# Reading a nanobody interface with a BrnT family toxin, mutant by mutant

The target is a bacterial BrnT family toxin.

Target sequence: MIIDYDPNKSARNEQERGLPFTAAECFDWDGAVFSEDTRNDYPERRFIGLGKIGERVHVVCFTPITDGIRVISLRKANAREVRSYENATHE

Starting nanobody, numbered sequentially along the chain: QVQLQESGGGLVQAGGSLRLSCTTSGFNFDFLTLSWFRQAPGEEREFVGAIKLRSGSTDYADSVKGRFTISRDNAKNTFYLQMNSLKTEDTAVYYCAASFGNPLRASDPNAFHYWGQGTQVTVSS

A model of the two together, with the target as the first chain:
């Protein structure tokens, strides 16, 4: 799977959050929970994933491309989002 | 663009068998759940069964367990619904669908991001 991104956004995210977008390579894509971001009329469909990198839940925003994805944002999940992930993946 | 296309629907007598196909294209990643849903006239869409692309694990609605089997041919980018011991209540439009990762609720059509156009299955007595 190809992980594409804007290098300037990735560098800023690394500086501000300690998370280069290459960290999405370690995201648990198969175990994550996804929803479509319909809050705006985007030119391409955007999806939001809640999933683990290591032991910590993260939020990835991405759009599908032919051979993989393009990462738009990556951050740690807040407490509400962690709880949502845990409820969706436990029962 | 992610695209799904169903085929193989038709008319079959009760007790018979039918195999539906869903051809997938426009993506090359394995964190998908591929699913079959069906809809009879006047009814809501009903979950039939799913396969996780990466693990190959399957899940089925109780109404079809033991009668229906989902399988996949990776070389043809196609997944299948084998329907055996068909009953008149299996008459519906059958849809294939895809979701990333784990759908929040596998029985909820709103958890699925991509849909085919549907293929009609009619089971006569």
């Amino acid at each position: 799977m190809i992980i594409d991104y804007d290098p300037n956004k990735s560098a800023r995210n690394e500086q501000e959050r300690g998370l280069p977008f290459t960290a999405a390579e370690c995201f648990d894509w198969d175990g994550a929970v996804f929803s479509e971001d319909t809050r705006n009329d985007y030119p391409e469909r955007r999806f939001i994933g809640l999933g683990k990198i290591g032991e910590r839940v993260h939020v990835v925003c991405f759009t599908p491309i032919t051979d993989g994805i393009r990462v738009i944002s990556l951050r740690k999940a807040n407490a509400r989002e962690v709880r949502s992930y845990e409820n969706a993946t436990h029962e | 663009q992610v695209q799904l296309q169903e085929s193989g629907g038709g008319l079959v007598q009760a007790g018979g068998s039918l195999r539906l196909s869903c051809t997938t294209s426009g993506f090359n990643f394995d964190f998908l759940t591929l699913s079959w849903f069906r809809q009879a006239p006047g009814e809501e869409r009903e979950f039939v069964g799913a396969i996780k692309l990466r693990s190959g694990s399957t899940d089925y609605a109780d109404s079809v367990k033991g009668r229906f089997t989902i399988s996949r041919d990776n070389a043809k980018n196609t997944f299948y619904l084998q329907m055996n011991s068909l009953k008149t209540e299996d008459t519906a439009v059958y849809y294939c669908a895809a979701s990333f990762g784990n759908p929040l609720r596998a029985s909820d059509p709103n958890a699925f991001h991509y849909w085919g156009q549907g293929t009609q299955v009619t089971v006569s007595s």

All structures and binding effects described here are computed predictions, with no laboratory measurement behind them.

## 1. What does N28T do in CDR1?

N28T is predicted to bind worse, so the parent sequence stays. Binder N28 makes a backbone-to-backbone hydrogen bond with target T66 and rests against D67. Threonine bonds to the backbone of target T66, D67 and G68, but elsewhere binder Y114 loses contact with target R45. Extra hydrogen bonds at one spot need not improve the whole interface.

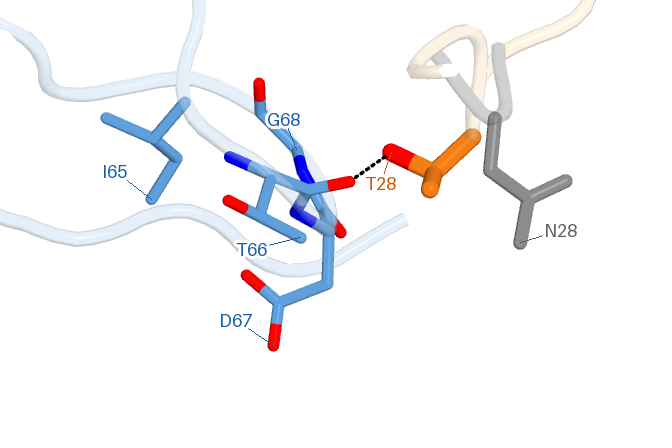
N28T beside target I65, T66, D67 and G68, with the old side chain gray, the new one orange and target residues blue. Dashes in these pictures mark polar contacts in a single prediction; the text goes by what most predictions agree on, which may be fewer bonds.

## 2. How does L34I fare?

With L34I, predicted binding is essentially unchanged, and leucine is kept. Neither side chain makes steady contact with the target from this CDR1 position, which may explain the indifference. Binder H113 loses its contact with target S35 at no evident cost.

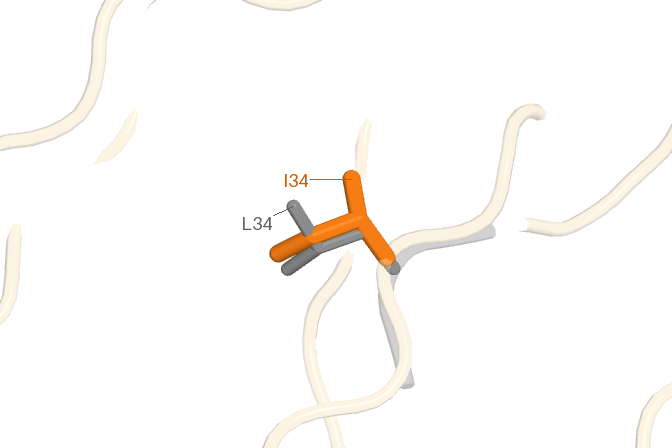
L34I, with no target residue near enough to draw.

## 3. What comes of D30N+F100M+G101N?

D30N+F100M+G101N is strongly disfavored by the calculation and is dropped. In the parent sequence, F100 in CDR3 lies against an aromatic patch of target F34, F47 and F62, while binder D30 and G101 only graze the toxin. The mutant cannot be placed reliably, so its contacts are unknown, and no single change can be blamed.

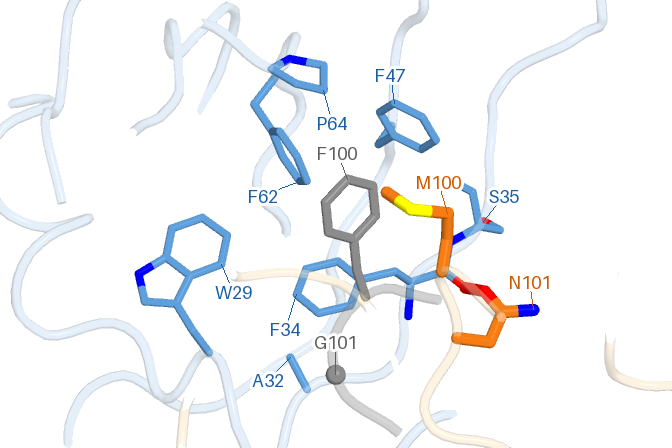
F100M and G101N with target W29, A32, F34, S35, F47, F62 and P64.

## 4. What happens with G101Y?

G101Y is predicted to bind far worse, and glycine stays. Binder G101 skims target W29, D30, A32 and F34, whereas the tyrosine mutant has no trustworthy bound structure. Glycine has no side chain and allows unusual backbone angles, so CDR3 may need either its small size or its flexibility here.

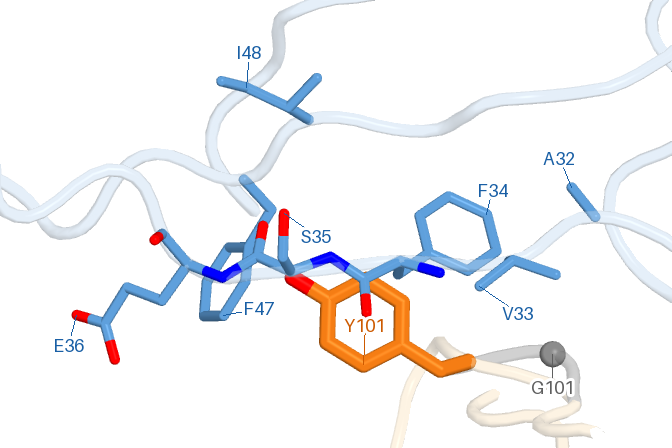
G101Y laid onto the parent's pose, with target A32, V33, F34, S35, E36, F47 and I48.

## 5. Where does F27P+F29L+N102D lead?

The predicted effect of F27P+F29L+N102D is negative, and the parent sequence stands. Binder P27 gains contact with target P64 and I65, but L29 reaches only target G68, where phenylalanine also covered M1 and P64. Binder D102 loses the hydrogen bonds that N102 made to the backbone of target G31 and A32.

Elsewhere, binder R54 gains a salt bridge to target D30, while binder H113 and Y114 lose some packing. The losses seem to outweigh the gains, though the changes cannot be judged separately.

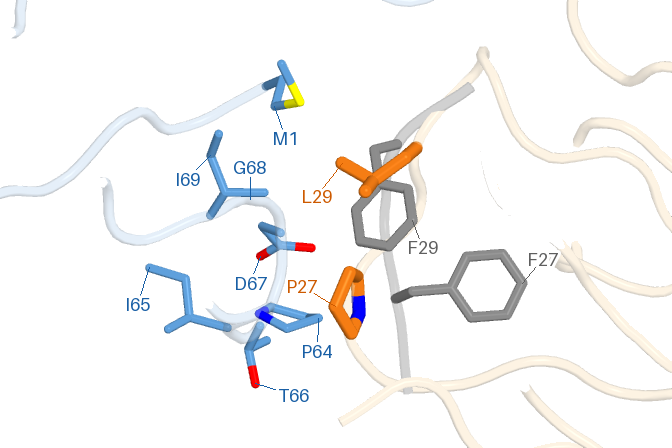
F29L and F27P with target M1 and the stretch from P64 to I69.

## 6. What about N28R+F31Y+G101E?

N28R+F31Y+G101E is predicted to be severely damaging and is set aside. Binder F31 normally sits among hydrophobic target residues M1, W29, F34, F62 and I69, but the mutant's position is too uncertain to compare contacts. Replacing binder G101 is a plausible cause, given G101Y, so this says little about tyrosine at 31 or arginine at 28.

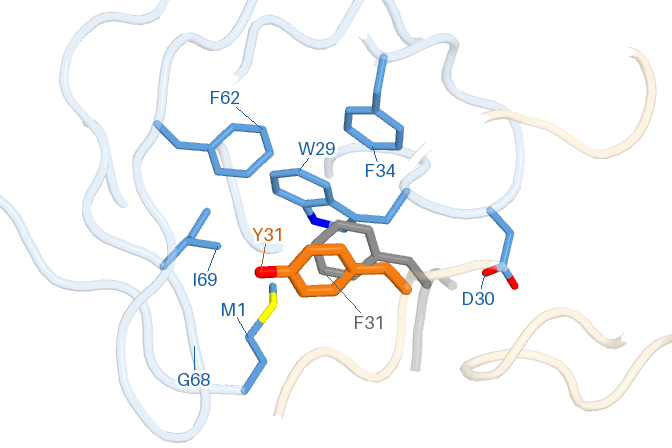
F31Y with target M1, W29, D30, F34, F62, G68 and I69.

## 7. What does H113N do in CDR3?

H113N reduces predicted binding and is not kept. Binder H113 lies against target S35 and F47, and its backbone hydrogen-bonds to target R45. Asparagine preserves that bond and the F47 contact but lets go of S35. A ring probably covers this strand surface better than a small amide can.

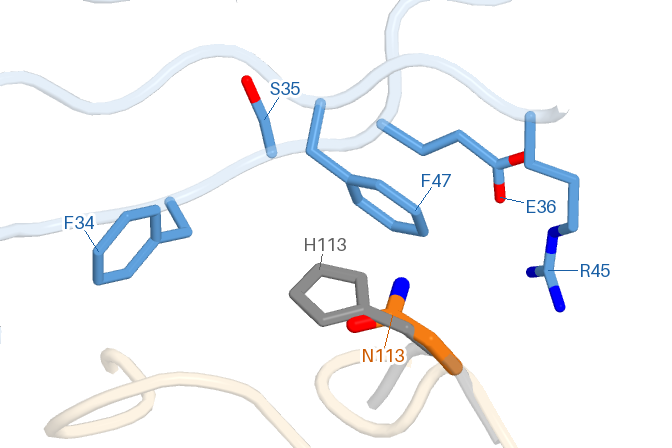
H113N with target F34, S35, E36, R45 and F47.

## 8. How does R54Y fare in CDR2?

The calculation strongly disfavors R54Y, so arginine remains. Binder R54 rests against target D30, and with tyrosine no dependable binding arrangement emerges. A flexible, positively charged side chain plausibly suits this acidic neighbor better than a stiff, neutral ring.

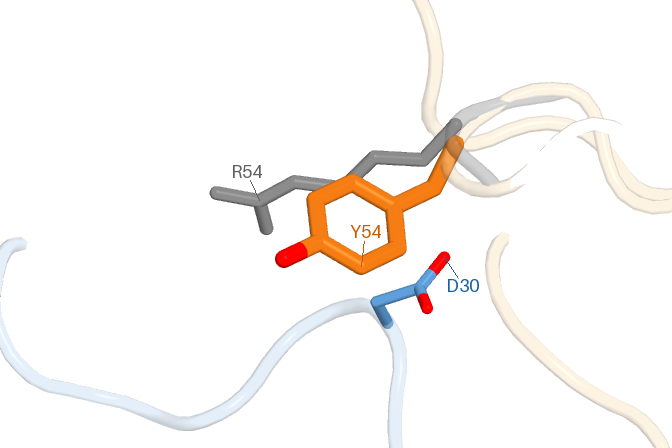
R54Y laid onto the parent's pose, beside target D30.

## 9. What follows from F31W?

F31W is predicted to bind better and becomes the parent sequence. Tryptophan keeps the phenylalanine's contacts with target M1, W29, F34, F62 and I69, and also reaches target D30. The larger ring system likely fills this mostly hydrophobic site more completely.

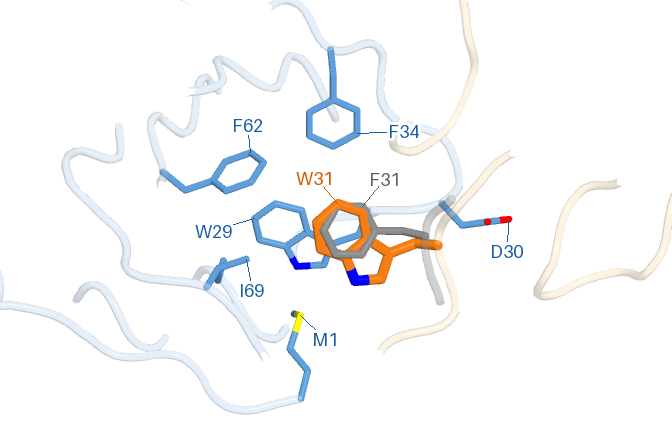
F31W among target M1, W29, D30, F34, F62 and I69.

## 10. What happens with H113F?

H113F improves predicted binding and is carried forward alongside W31. In the current parent, binder H113 packs only against target F47. Phenylalanine spreads across target F34, S35, E36 and F47 and retains the backbone hydrogen bond to R45, although binder F100 slips off target P64. Together with H113N, this suggests that the site rewards a broad, nonpolar ring.

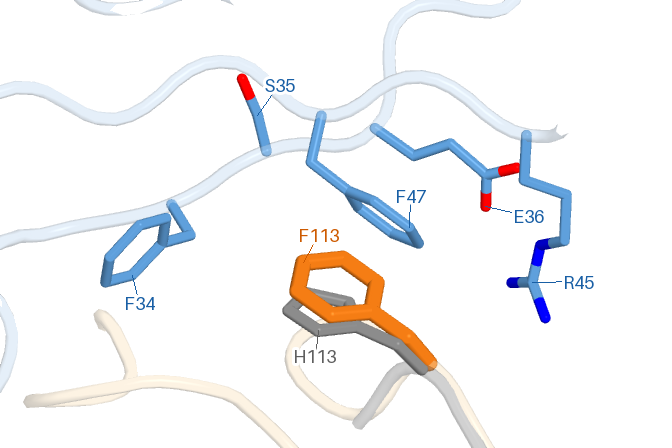
H113F with target F34, S35, E36, R45 and F47.

## 11. What does P103G do?

P103G is predicted to be damaging, so proline stays. Neither residue steadily touches the target, but other contacts shift. Binder K52 loses its salt bridge and hydrogen bond to target D30, and binder L104 leaves target A88, while binder N102 gains a backbone bond with target D30. Swapping rigid proline for flexible glycine may loosen CDR3.

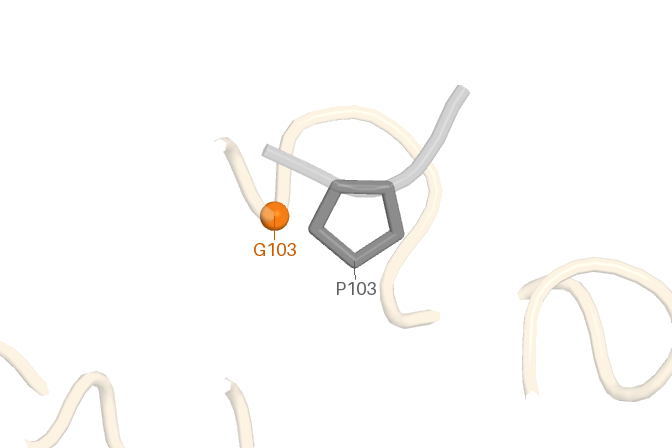
P103G, with no target residue within drawing range.

## 12. How does F100L fare?

F100L is predicted to bind worse and is discarded. Leucine touches the same target residues as phenylalanine, F34, F47 and F62, so the contacts alone do not explain the result. One possibility is that a flat ring meets this aromatic patch more closely than a smaller, branched side chain.

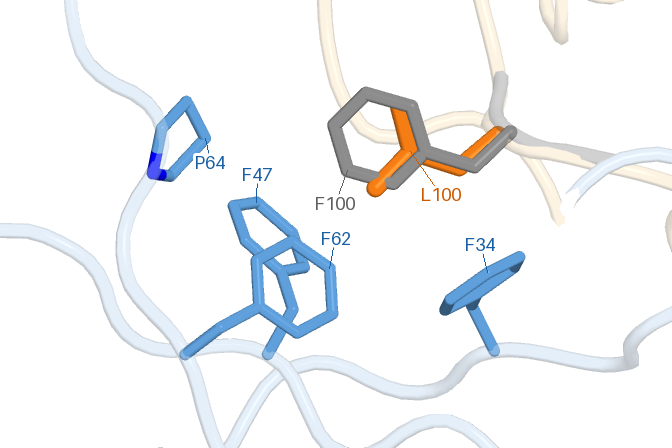
F100L with target F34, F47, F62 and P64.

## 13. What comes of N28T+R54S+N102S?

Predicted binding is reduced for N28T+R54S+N102S, leaving the parent sequence in place. Binder T28 bonds to the backbone of target G68 instead of T66, and binder S54 replaces arginine's packing against target D30 with a hydrogen bond.

Binder S102 gives up asparagine's contact with target G31 and its backbone bond with A32, and now only brushes the surface. Binder K52 also loses its bond to the backbone of target D30. Any of the changes could contribute.

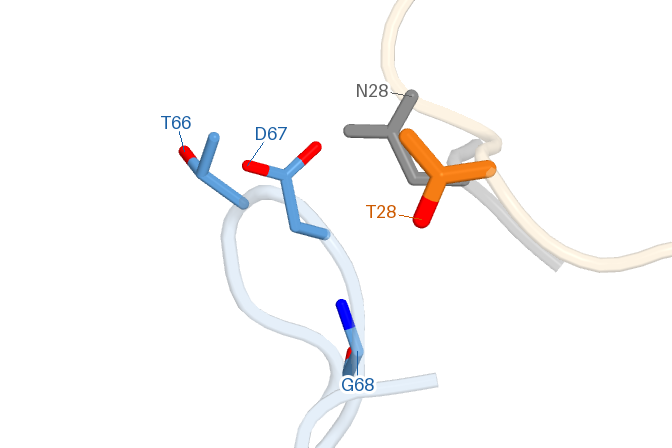
The N28T change of this mutant, with target T66, D67 and G68.

## 14. Where does N28T+N102S+P103N lead?

N28T+N102S+P103N is favored by the calculation, and all three changes enter the parent sequence. Binder T28 bonds to the backbone of target D67 and G68 instead of T66. Binder S102 trades contacts with target G31 and A32 for hydrogen bonds with target D30. Where proline had no steady partner, binder N103 bonds to the backbone of target G31 and touches T89.

In exchange, binder K52 and L104 lose their links to target D30 and A88, respectively. Unlike the previous mutant, this one keeps R54 and adds N103, so either could matter, and the credit belongs to the combination.

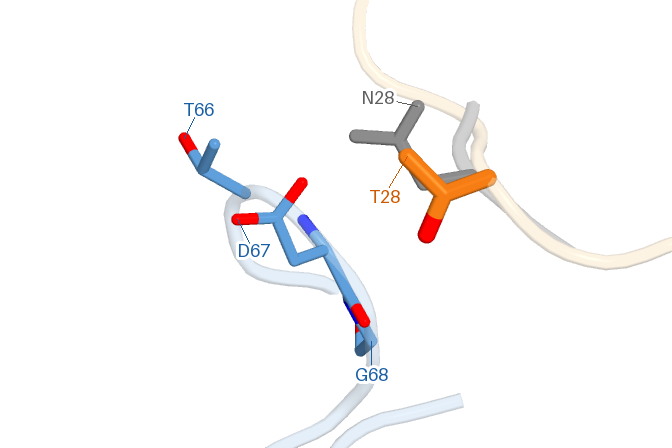
N28T in this combination, beside target T66, D67 and G68.

## 15. What follows from G101K?

G101K sharply reduces predicted binding and is rejected. Lysine only grazes target A32 and F34. Meanwhile binder W31 loses target D30 and F34, and binder F29 loses target M1. New contacts from binder R54 and F100 evidently do not compensate. Every mutant replacing G101 has fared far worse, suggesting that a side chain here disturbs how the loops seat.

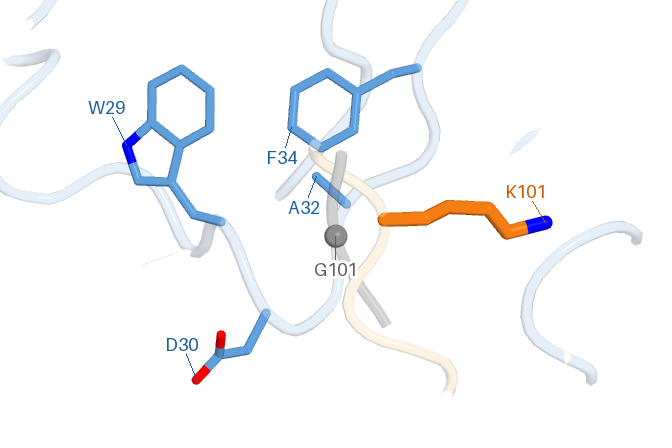
G101K with target W29, D30, A32 and F34.

## 16. What about T28K?

T28K is predicted to be tolerated, with no clear gain, so threonine stays. Lysine still leans on target D67 but loses the hydrogen bonds to the backbone of target D67 and G68. Those bonds may add little, or a positive charge near the aspartate may offset their loss, although no salt bridge appears.

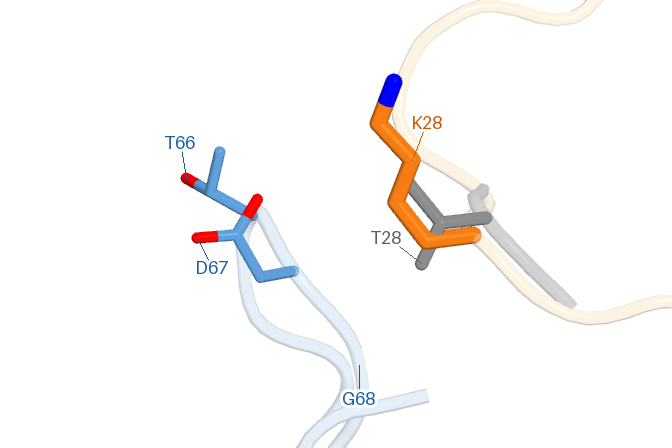
T28K with target T66, D67 and G68.

## 17. What does N103I do?

The predicted effect of N103I is strongly negative, and asparagine is retained. Isoleucine loses both the hydrogen bond to target G31 and the contact with T89. CDR1 suffers too: binder F29 leaves target M1 and G68, and binder W31 leaves target D30, although binder F100 gains target P64. The polar amide may help position the nanobody in a way that a nonpolar side chain cannot.

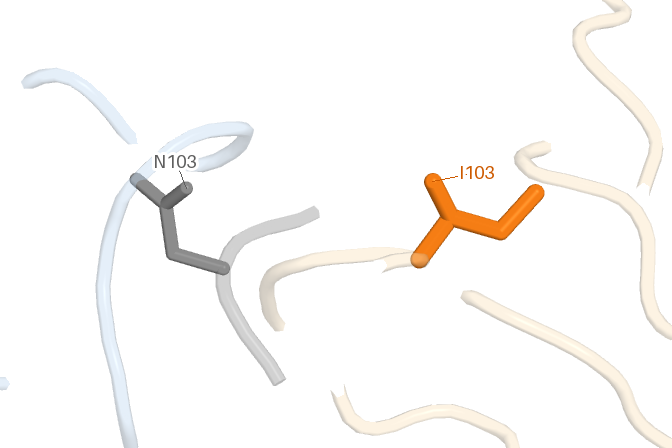
N103I with the old binder laid onto the new pose, and no target residue close enough to draw.

## What does this target want from a binder?

The best design is mutant 14, which carries N28T+F31W+N102S+P103N+H113F. It is predicted to bind far better than the starting nanobody, and its interface is modelled with confidence.

Final sequence: QVQLQESGGGLVQAGGSLRLSCTTSGFTFDWLTLSWFRQAPGEEREFVGAIKLRSGSTDYADSVKGRFTISRDNAKNTFYLQMNSLKTEDTAVYYCAASFGSNLRASDPNAFFYWGQGTQVTVSS

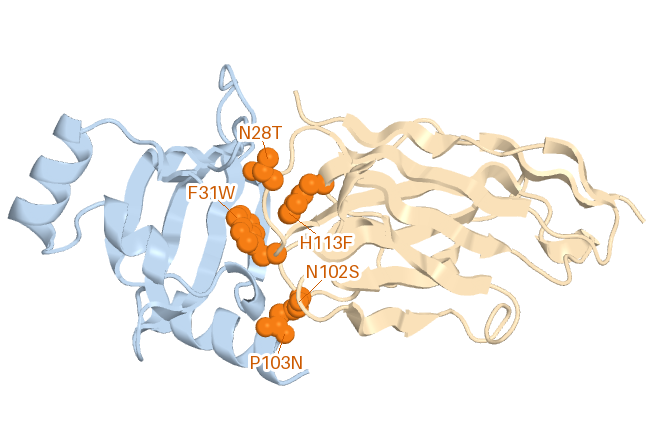
The final complex, with the target pale blue, the binder pale orange and side chains that differ from the start as orange spheres.

The predictions favor an aromatic core. Binder W31 occupies the hydrophobic site formed by target M1, W29, F34, F62 and I69, with binder F29 alongside on target M1 and G68. Binder F100 and F113 cover the strand surface around target F34 and F47, and binder Y114 also meets F47.

Around that core, they favor polar side chains. Binder R54 and S102 face target D30, and binder N103 bonds to the backbone of target G31, though serine's own contribution is never isolated. Binder position 28, beside target D67, is more forgiving, accepting threonine or lysine in the final design.

Above all, the predictions argue against replacing binder G101, or placing tyrosine at 54 or isoleucine at 103. They also disfavor giving up the rings at binder positions 100 and 113, and putting glycine at 103.